# Designing a minibinder against an AMP-binding enzyme C-terminal domain

The target is an AMP-binding enzyme C-terminal domain-containing protein.

Target sequence: MKVAGHRLGTYELESALVQHNTVAEAAVVGIPDEVKGEIPVAFVILRQGYQPNGELAKQLNDWVRERVGPIASLKNVYFVTQLPKTRSAKIMRRVVQAVAVGKPIGDVTTLEDEASVEEVKHAYTEFQKEVSR

Starting binder sequence: SREKRETLRLLKRMLARLAKEKKRAEKAGDKDRAEKIHADMPWLASLFAMLRYDRISPEDVRRMVREYEAAQ

Folding the sequences together gives this model.
């Protein structure tokens, strides 16, 4: 994806996130932004024993910026208990991105569990609903 | 359950209050306050989603909300 005219790989951001000792899994997707082109948003599954909080969300953002570089600030960090996956346990980032931008999720015949999509959707849409008011 | 519904309403009211406070901070030029609220709202919205889909107990959510408010 492109952020403020720079190419930024979602894989690099995800890789940095999973290096943090609190993170079990992460998906990073680009959201359209009028000024920057795209902005990165993260959906994070925490390891057992860790709970969501604002300090942790800030720590993860700082952690990513330190490892990837100053343009790598995450716009938002959401916490989820599951991510959309194929039956072979591969994260379906196409589905996460579609949910985050409000587009149809397309063909989901390979999706393991539809409930993972609903959790991601509600976390994102509840935030967007309140900030749009 | 009644407890679940009440806890979902608690989170919704909190998010609505935070959104209003964020707008007031932006209008007043208090960028630090606005940025803090912006950083807090996504993880609180995550709790709503987790609770709605029975991934977290209402009791745990209420504890986390109390801890958040006490830290303000």
């Amino acid at each position: 994806m492109k952020v403020a005219g720079h190419r930024l790989g979602t894989y690099e951001l995800e890789s940095a996130l999973v290096q943090h000792n609190t993170v079990a899994e992460a998906a990073v997707v680009g959201i359209p932004d009028e000024v920057k082109g795209e902005i990165p948003v993260a959906f994070v599954i925490l390891r057992q024993g860790y709970q969501p909080n604002g300090e942790l969300a800030k720590q993860l953002n700082d952690w990513v910026r330190e490892r990837v570089g100053p343009i790598a600030s995450l716009k938002n960090v959401y916490f989820v208990t599951q991510l959309p996956k194929t039956r072979s346990a591969k994260i379906m980032r196409r589905v996460v991105q579609a949910v985050a931008v409000g587009k149809p999720i397309g063909d989901v015949t390979t999706l393991e569990d539809e409930a993972s999509v609903e959790e991601v959707k509600h976390a994102y849409t509840e935030f967007q609903k309140e900030v749009s008011r | 359950s009644r407890e679940k519904r009440e806890t979902l309403r608690l989170l919704k009211r909190m998010l609505a209050r935070l959104a209003k406070e964020k707008k007031r901070a932006e209008k007043a030029g208090d960028k630090d306050r606005a940025e803090k609220i912006h950083a807090d709202m996504p993880w609180l919205a995550s709790l709503f989603a987790m609770l709605r889909y029975d991934r977290i107990s209402p009791e745990d959510v209420r504890r986390m909300v109390r801890e958040y408010e006490a830290a303000q």

All structures and binding outcomes here are predictions from modeled complexes, not measurements.

## The binder's first and second helices

The first design has glycine in place of Ala49, a second-helix residue that rests against target His122 and Ala123. With this mutation, the target is predicted to be engaged less well than by the starting design. Gly49 only grazes these residues, so the lost methyl group probably supplies useful packing, and glycine may also loosen the helix.

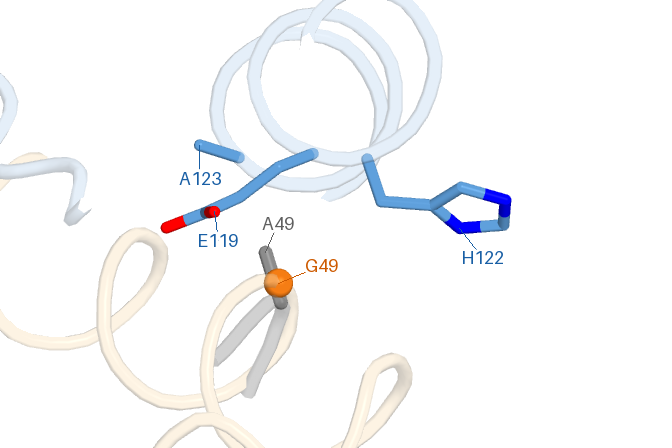
Glycine in place of Ala49 near target Glu119, His122 and Ala123, with the old side chain gray, the new residue orange and the target's residues blue. The close-ups each come from a single predicted structure, whose polar contacts are dashed; the discussion ignores those that don't recur across predictions.

Next come serine in place of Asp40, glutamine in place of Met50 and histidine in place of Tyr53. Asp40 skims target Gly54, Met50 lies against Pro52, Phe79, Val80 and Thr81, and Tyr53 meets Glu118, Glu119 and His122. Against the starting design, predicted binding is far weaker. No reliable pose emerges; losing the nonpolar methionine is one possible cause among the three.

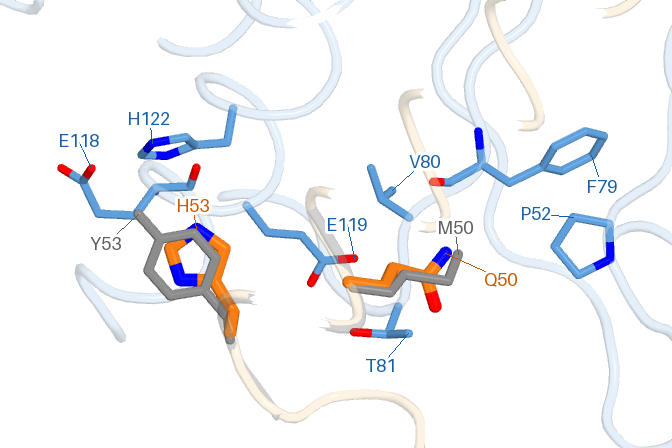
Gln50 and His53 laid onto the earlier pose, near target Phe79, Val80 and His122.

Arginine in place of Glu21 alters a first-helix position with no lasting target contact. This variant's computed binding is far stronger than the starting design's, making it the best design so far. Arg21 makes no steady contact either, so contacts do not explain the gain.

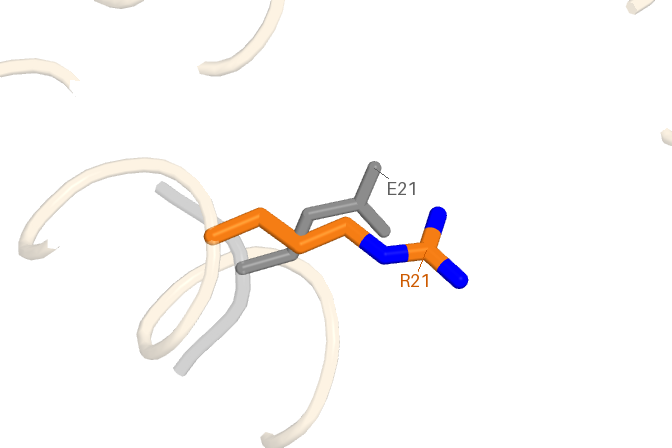
Arginine in place of Glu21, with no target residue close enough to draw.

The following design has tyrosine in place of Met41, serine in place of Arg52 and phenylalanine in place of Tyr53. Met41 touches target Phe127 and Val131, Arg52 leans on His122, and Tyr53 hydrogen-bonds to that histidine. These mutations are expected to weaken the complex greatly. Tyr41 adds contact with Glu130 and Ser52 hydrogen-bonds to His122, while Phe53 keeps its packing without the hydrogen bond. No single mutation can be blamed.

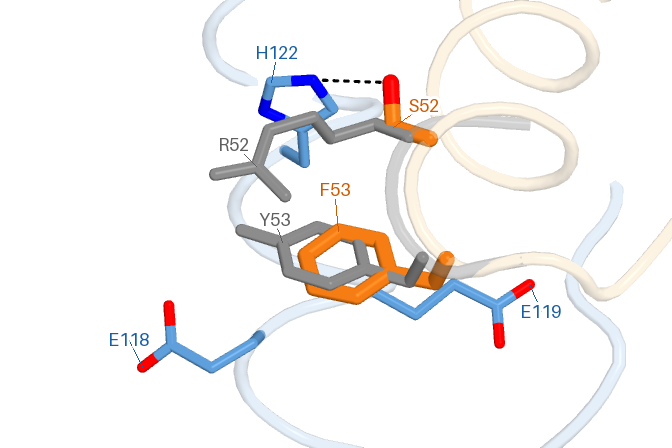
Phe53 and Ser52 beside target Glu118, Glu119 and His122.

## The center of the interface

Phenylalanine in place of Pro42 changes a residue nestled among target Asn76, Tyr78 and Phe127. In the modeled complex, the variant binds far less favorably than the best design so far. It finds no dependable pose, which suggests that the ring is too large for this space.

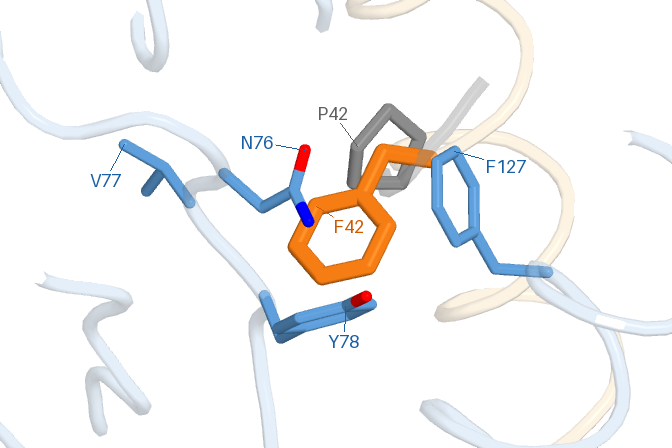
Phenylalanine in place of Pro42, laid onto the earlier pose among target Asn76, Val77, Tyr78 and Phe127.

Another design combines phenylalanine in place of Leu15, aspartate in place of Ala45 and leucine in place of Ala49. The original residues touch, respectively, target Glu130, Phe127 and the patch formed by Glu119, His122 and Ala123. In this binder, the mutations sharply reduce predicted binding. The pose becomes uncertain, perhaps because both alanines sit too close to the target helix to accept bulk or charge.

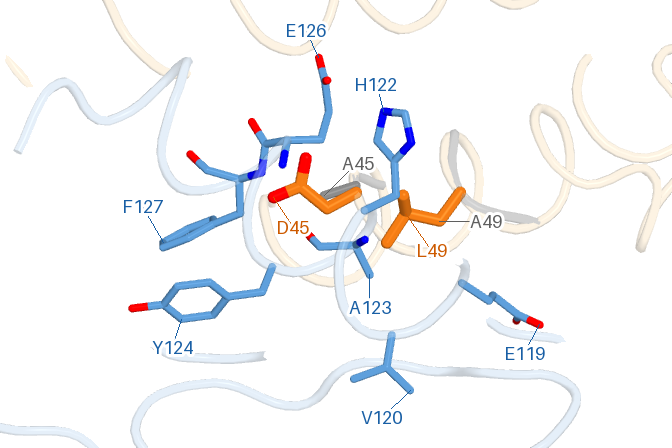
Leu49 and Asp45 laid onto the earlier pose, near target His122, Ala123 and Phe127.

Tyrosine in place of Ala39 and glutamate in place of Asp40, both with little or no target contact, accompany phenylalanine in place of the closely packed Ala49. With these mutations, the target is predicted to be engaged far less well than by the best design so far. The model settles on no convincing pose. Crowding at position 49 would fit the preceding result, although neither design isolates it.

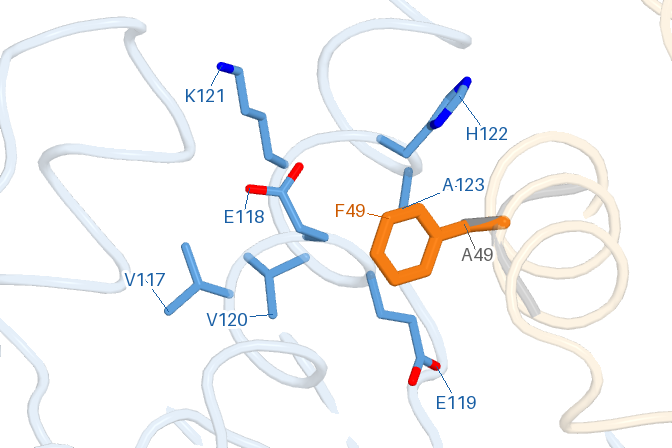
Phenylalanine in place of Ala49, laid onto the earlier pose near target Glu119, His122 and Ala123.

Methionine in place of Leu47 replaces a side chain that contacts target Pro52. Compared with the best design so far, computed binding is weaker. Met47 has no steady contact, and binder Arg63 loses a hydrogen bond to target Gln51. The branched leucine may hold this edge in position better than flexible methionine does.

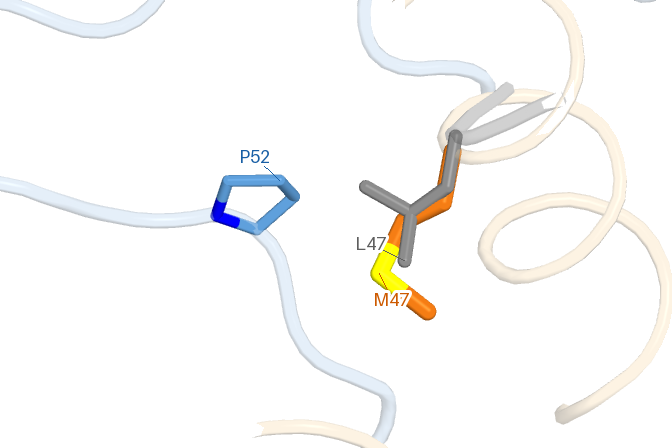
Methionine in place of Leu47 beside target Pro52.

The next design has glutamine in place of Ala45, arginine in place of Ser46 and lysine in place of Arg55. Ala45 abuts target Phe127, Ser46 hydrogen-bonds to the backbone of Phe79, and Arg55 rests on Thr81. This variant's predicted binding is far weaker than that of the best design so far. Its placement is unresolved, plausibly because long side chains at positions 45 and 46 hold the surfaces apart.

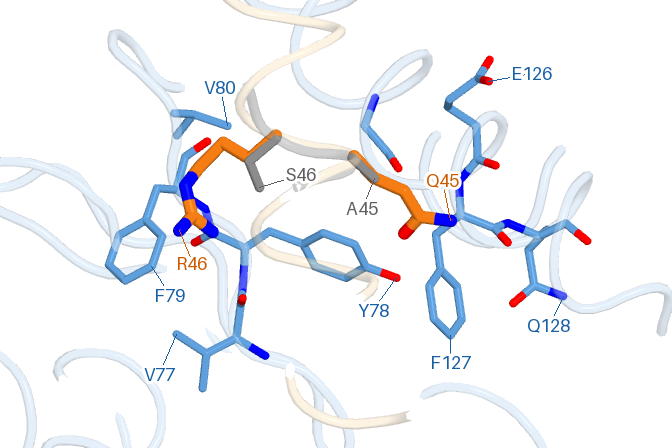
Arg46 and Gln45 laid onto the earlier pose, near target Tyr78, Phe79 and Phe127.

## Around target Tyr78 and Phe127

Serine in place of Pro42 again changes the contact with target Asn76, Tyr78 and Phe127. The mutation is expected to strengthen the complex, and it is carried forward with Arg21. Ser42 touches these residues only lightly. Binder Ala39 now reaches target Gly54, and binder Trp43 hydrogen-bonds to the backbone of target Pro52, although some packing on Pro52 and Phe79 is lost. Serine stays small while restoring the backbone NH that proline lacks, which may let the helix settle better.

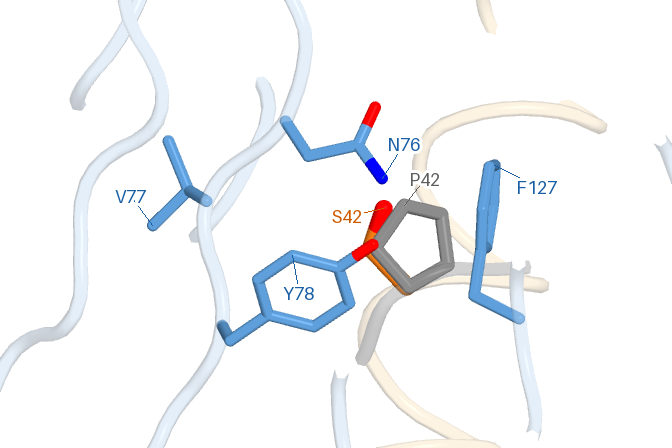
Serine in place of Pro42 near target Asn76, Val77, Tyr78 and Phe127.

Methionine in place of Ser42 puts a longer side chain at that light contact. In the modeled complex, this variant binds far less favorably than the best design so far. Met42 packs along target Lys75 to Tyr78 and against Phe127, and binder Glu35 gains a salt bridge to Lys75, but binder Ala45 loses target Glu126. As with phenylalanine, bulk here seems to disturb the fit despite any added contacts.

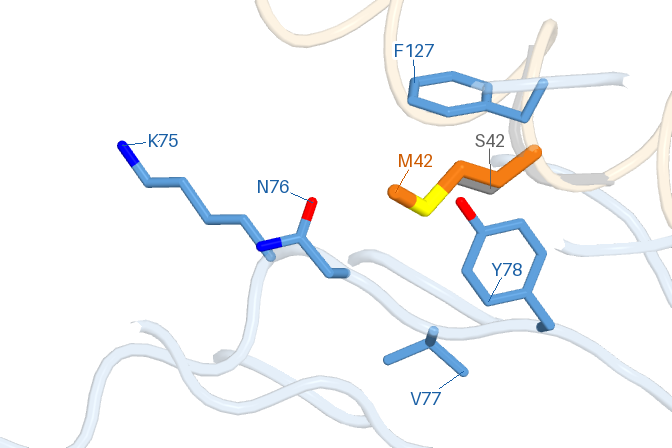
Methionine in place of Ser42 among target Lys75, Asn76, Val77, Tyr78 and Phe127.

Histidine in place of Leu15 changes the first helix where it meets target Glu130. In this binder, the mutation reduces predicted binding. His15 lies against target Phe127 and Val131 instead. Binder Phe48 gains contact with Phe127 while His38 and Met41 lose it, so the more polar ring may disrupt the packing around that target residue.

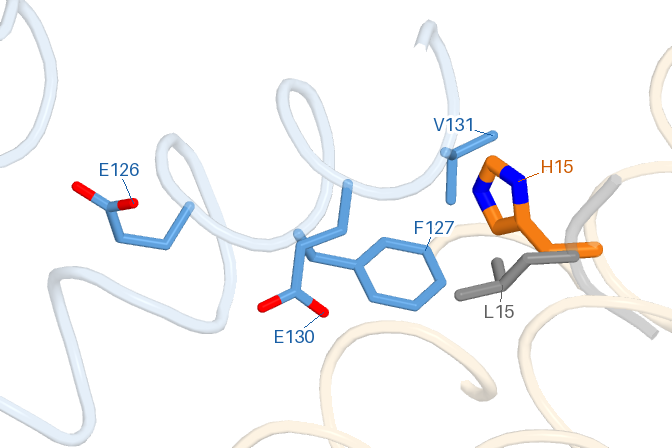
Histidine in place of Leu15 near target Glu126, Phe127, Glu130 and Val131.

## The binder's loop and second helix

Lysine in place of Arg55 exchanges the loop residue lying on target Thr81. With this mutation, the target is predicted to be engaged about as well as by the best design so far, and arginine stays. Lys55 keeps the contact and the charge, suggesting that it was not the main problem in the earlier combination.

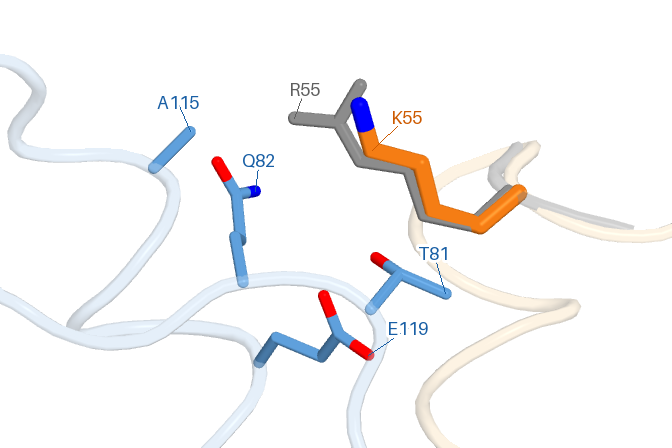
Lysine in place of Arg55 near target Thr81, Gln82, Ala115 and Glu119.

A further design has lysine in place of Ala39, tryptophan in place of Ala45 and glutamate in place of Met50. These positions contact, respectively, target Gly54, the pair Glu126 and Phe127, and the stretch from Phe79 to Thr81. Against the best design so far, computed binding is far weaker. No credible pose remains. Either bulk at position 45 or a buried charge at position 50 could be responsible, and Lys39 may contribute.

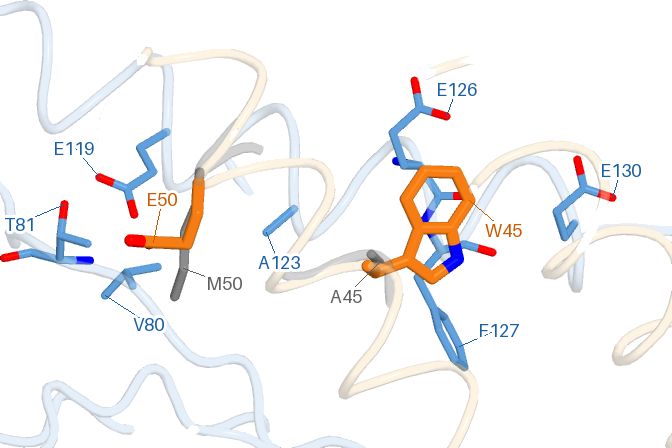
Trp45 and Glu50 laid onto the earlier pose, near target Val80, Thr81, Ala123 and Phe127.

Asparagine in place of His38 comes with serine in place of Ala45 and valine in place of Tyr53. His38 hydrogen-bonds to target Asn76 and the Lys75 backbone, Ala45 meets Glu126 and Phe127, and Tyr53 contacts Glu118, Glu119 and His122. This variant's predicted binding is stronger than that of the best design so far, and all three mutations are kept. Asn38 preserves the hydrogen bonds, Ser45 adds others to the backbone of Ala123 and Phe127, and Val53 retains the glutamates but releases His122. A hydroxyl small enough to fit may help, but the credit belongs to the set.

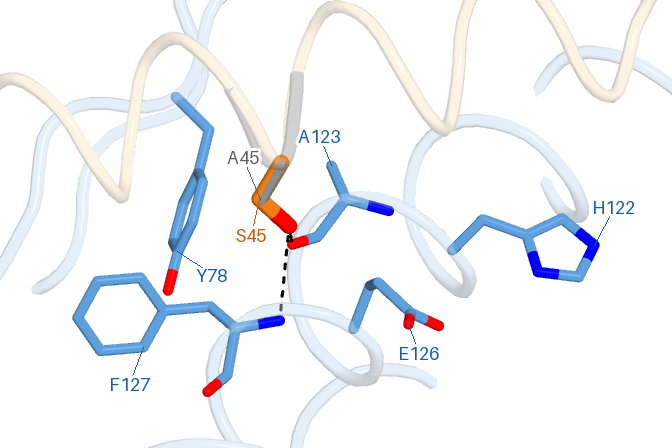
Serine in place of Ala45 near target Tyr78, Ala123, Glu126 and Phe127.

Arginine in place of Val53 changes the residue beside target Glu118 and Glu119. The mutation is expected to leave the complex about as strong, so valine stays. Arg53 packs against Ala115 and Glu119 without forming a salt bridge, which may explain why its charge brings no clear benefit.

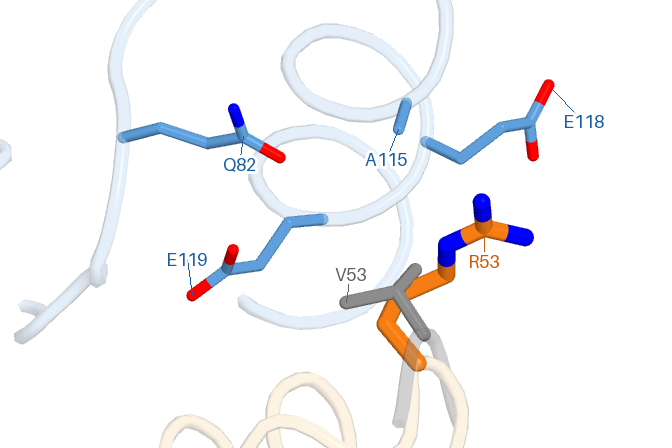
Arginine in place of Val53 near target Gln82, Ala115, Glu118 and Glu119.

## What the target asks of a binder

The best design overall carries Arg21, Asn38, Ser42, Ser45 and Val53. It has a confidently modeled interface and is predicted to bind far better than the starting design.

Final binder sequence: SREKRETLRLLKRMLARLAKRKKRAEKAGDKDRAEKINADMSWLSSLFAMLRVDRISPEDVRRMVREYEAAQ

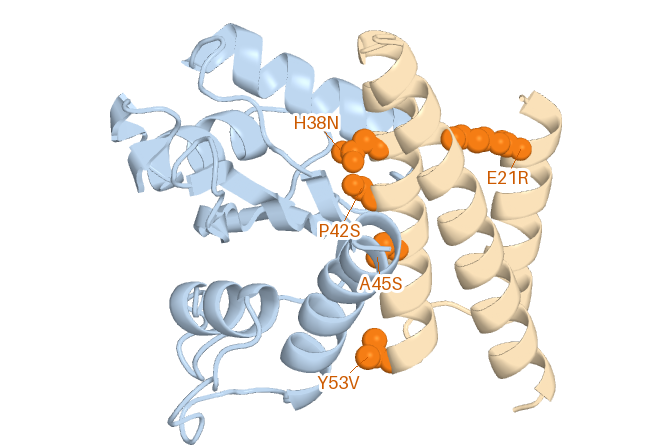
The final complex, with the target pale blue, the binder pale orange and the side chains that differ from the start as orange spheres.

The predictions favor a second helix that lies close against the target's Asn76 to Val80 strand and its Glu118 to Phe127 helical face. Small binder residues carry the center: serine at 42, 45 and 46, each hydrogen-bonding to the target in the final model, and alanine at 49. Around them, Asn38 bonds to target Lys75 and Asn76, Met41 covers Phe127, Trp43 meets Pro52 to Gly54, and Met50 covers Phe79 to Thr81, though these roles are not tested singly.

Leucine is favored over histidine at binder position 15 and over methionine at 47, and arginine is strongly favored over glutamate at 21 for reasons the contacts do not reveal. The edge is more tolerant, accepting valine or arginine at 53 and arginine or lysine at 55. The predictions argue against bulk at 42 and glycine at 49 and, on the weaker evidence of combined mutations, against larger side chains at 45, 46 and 49 or polar replacements for Met50.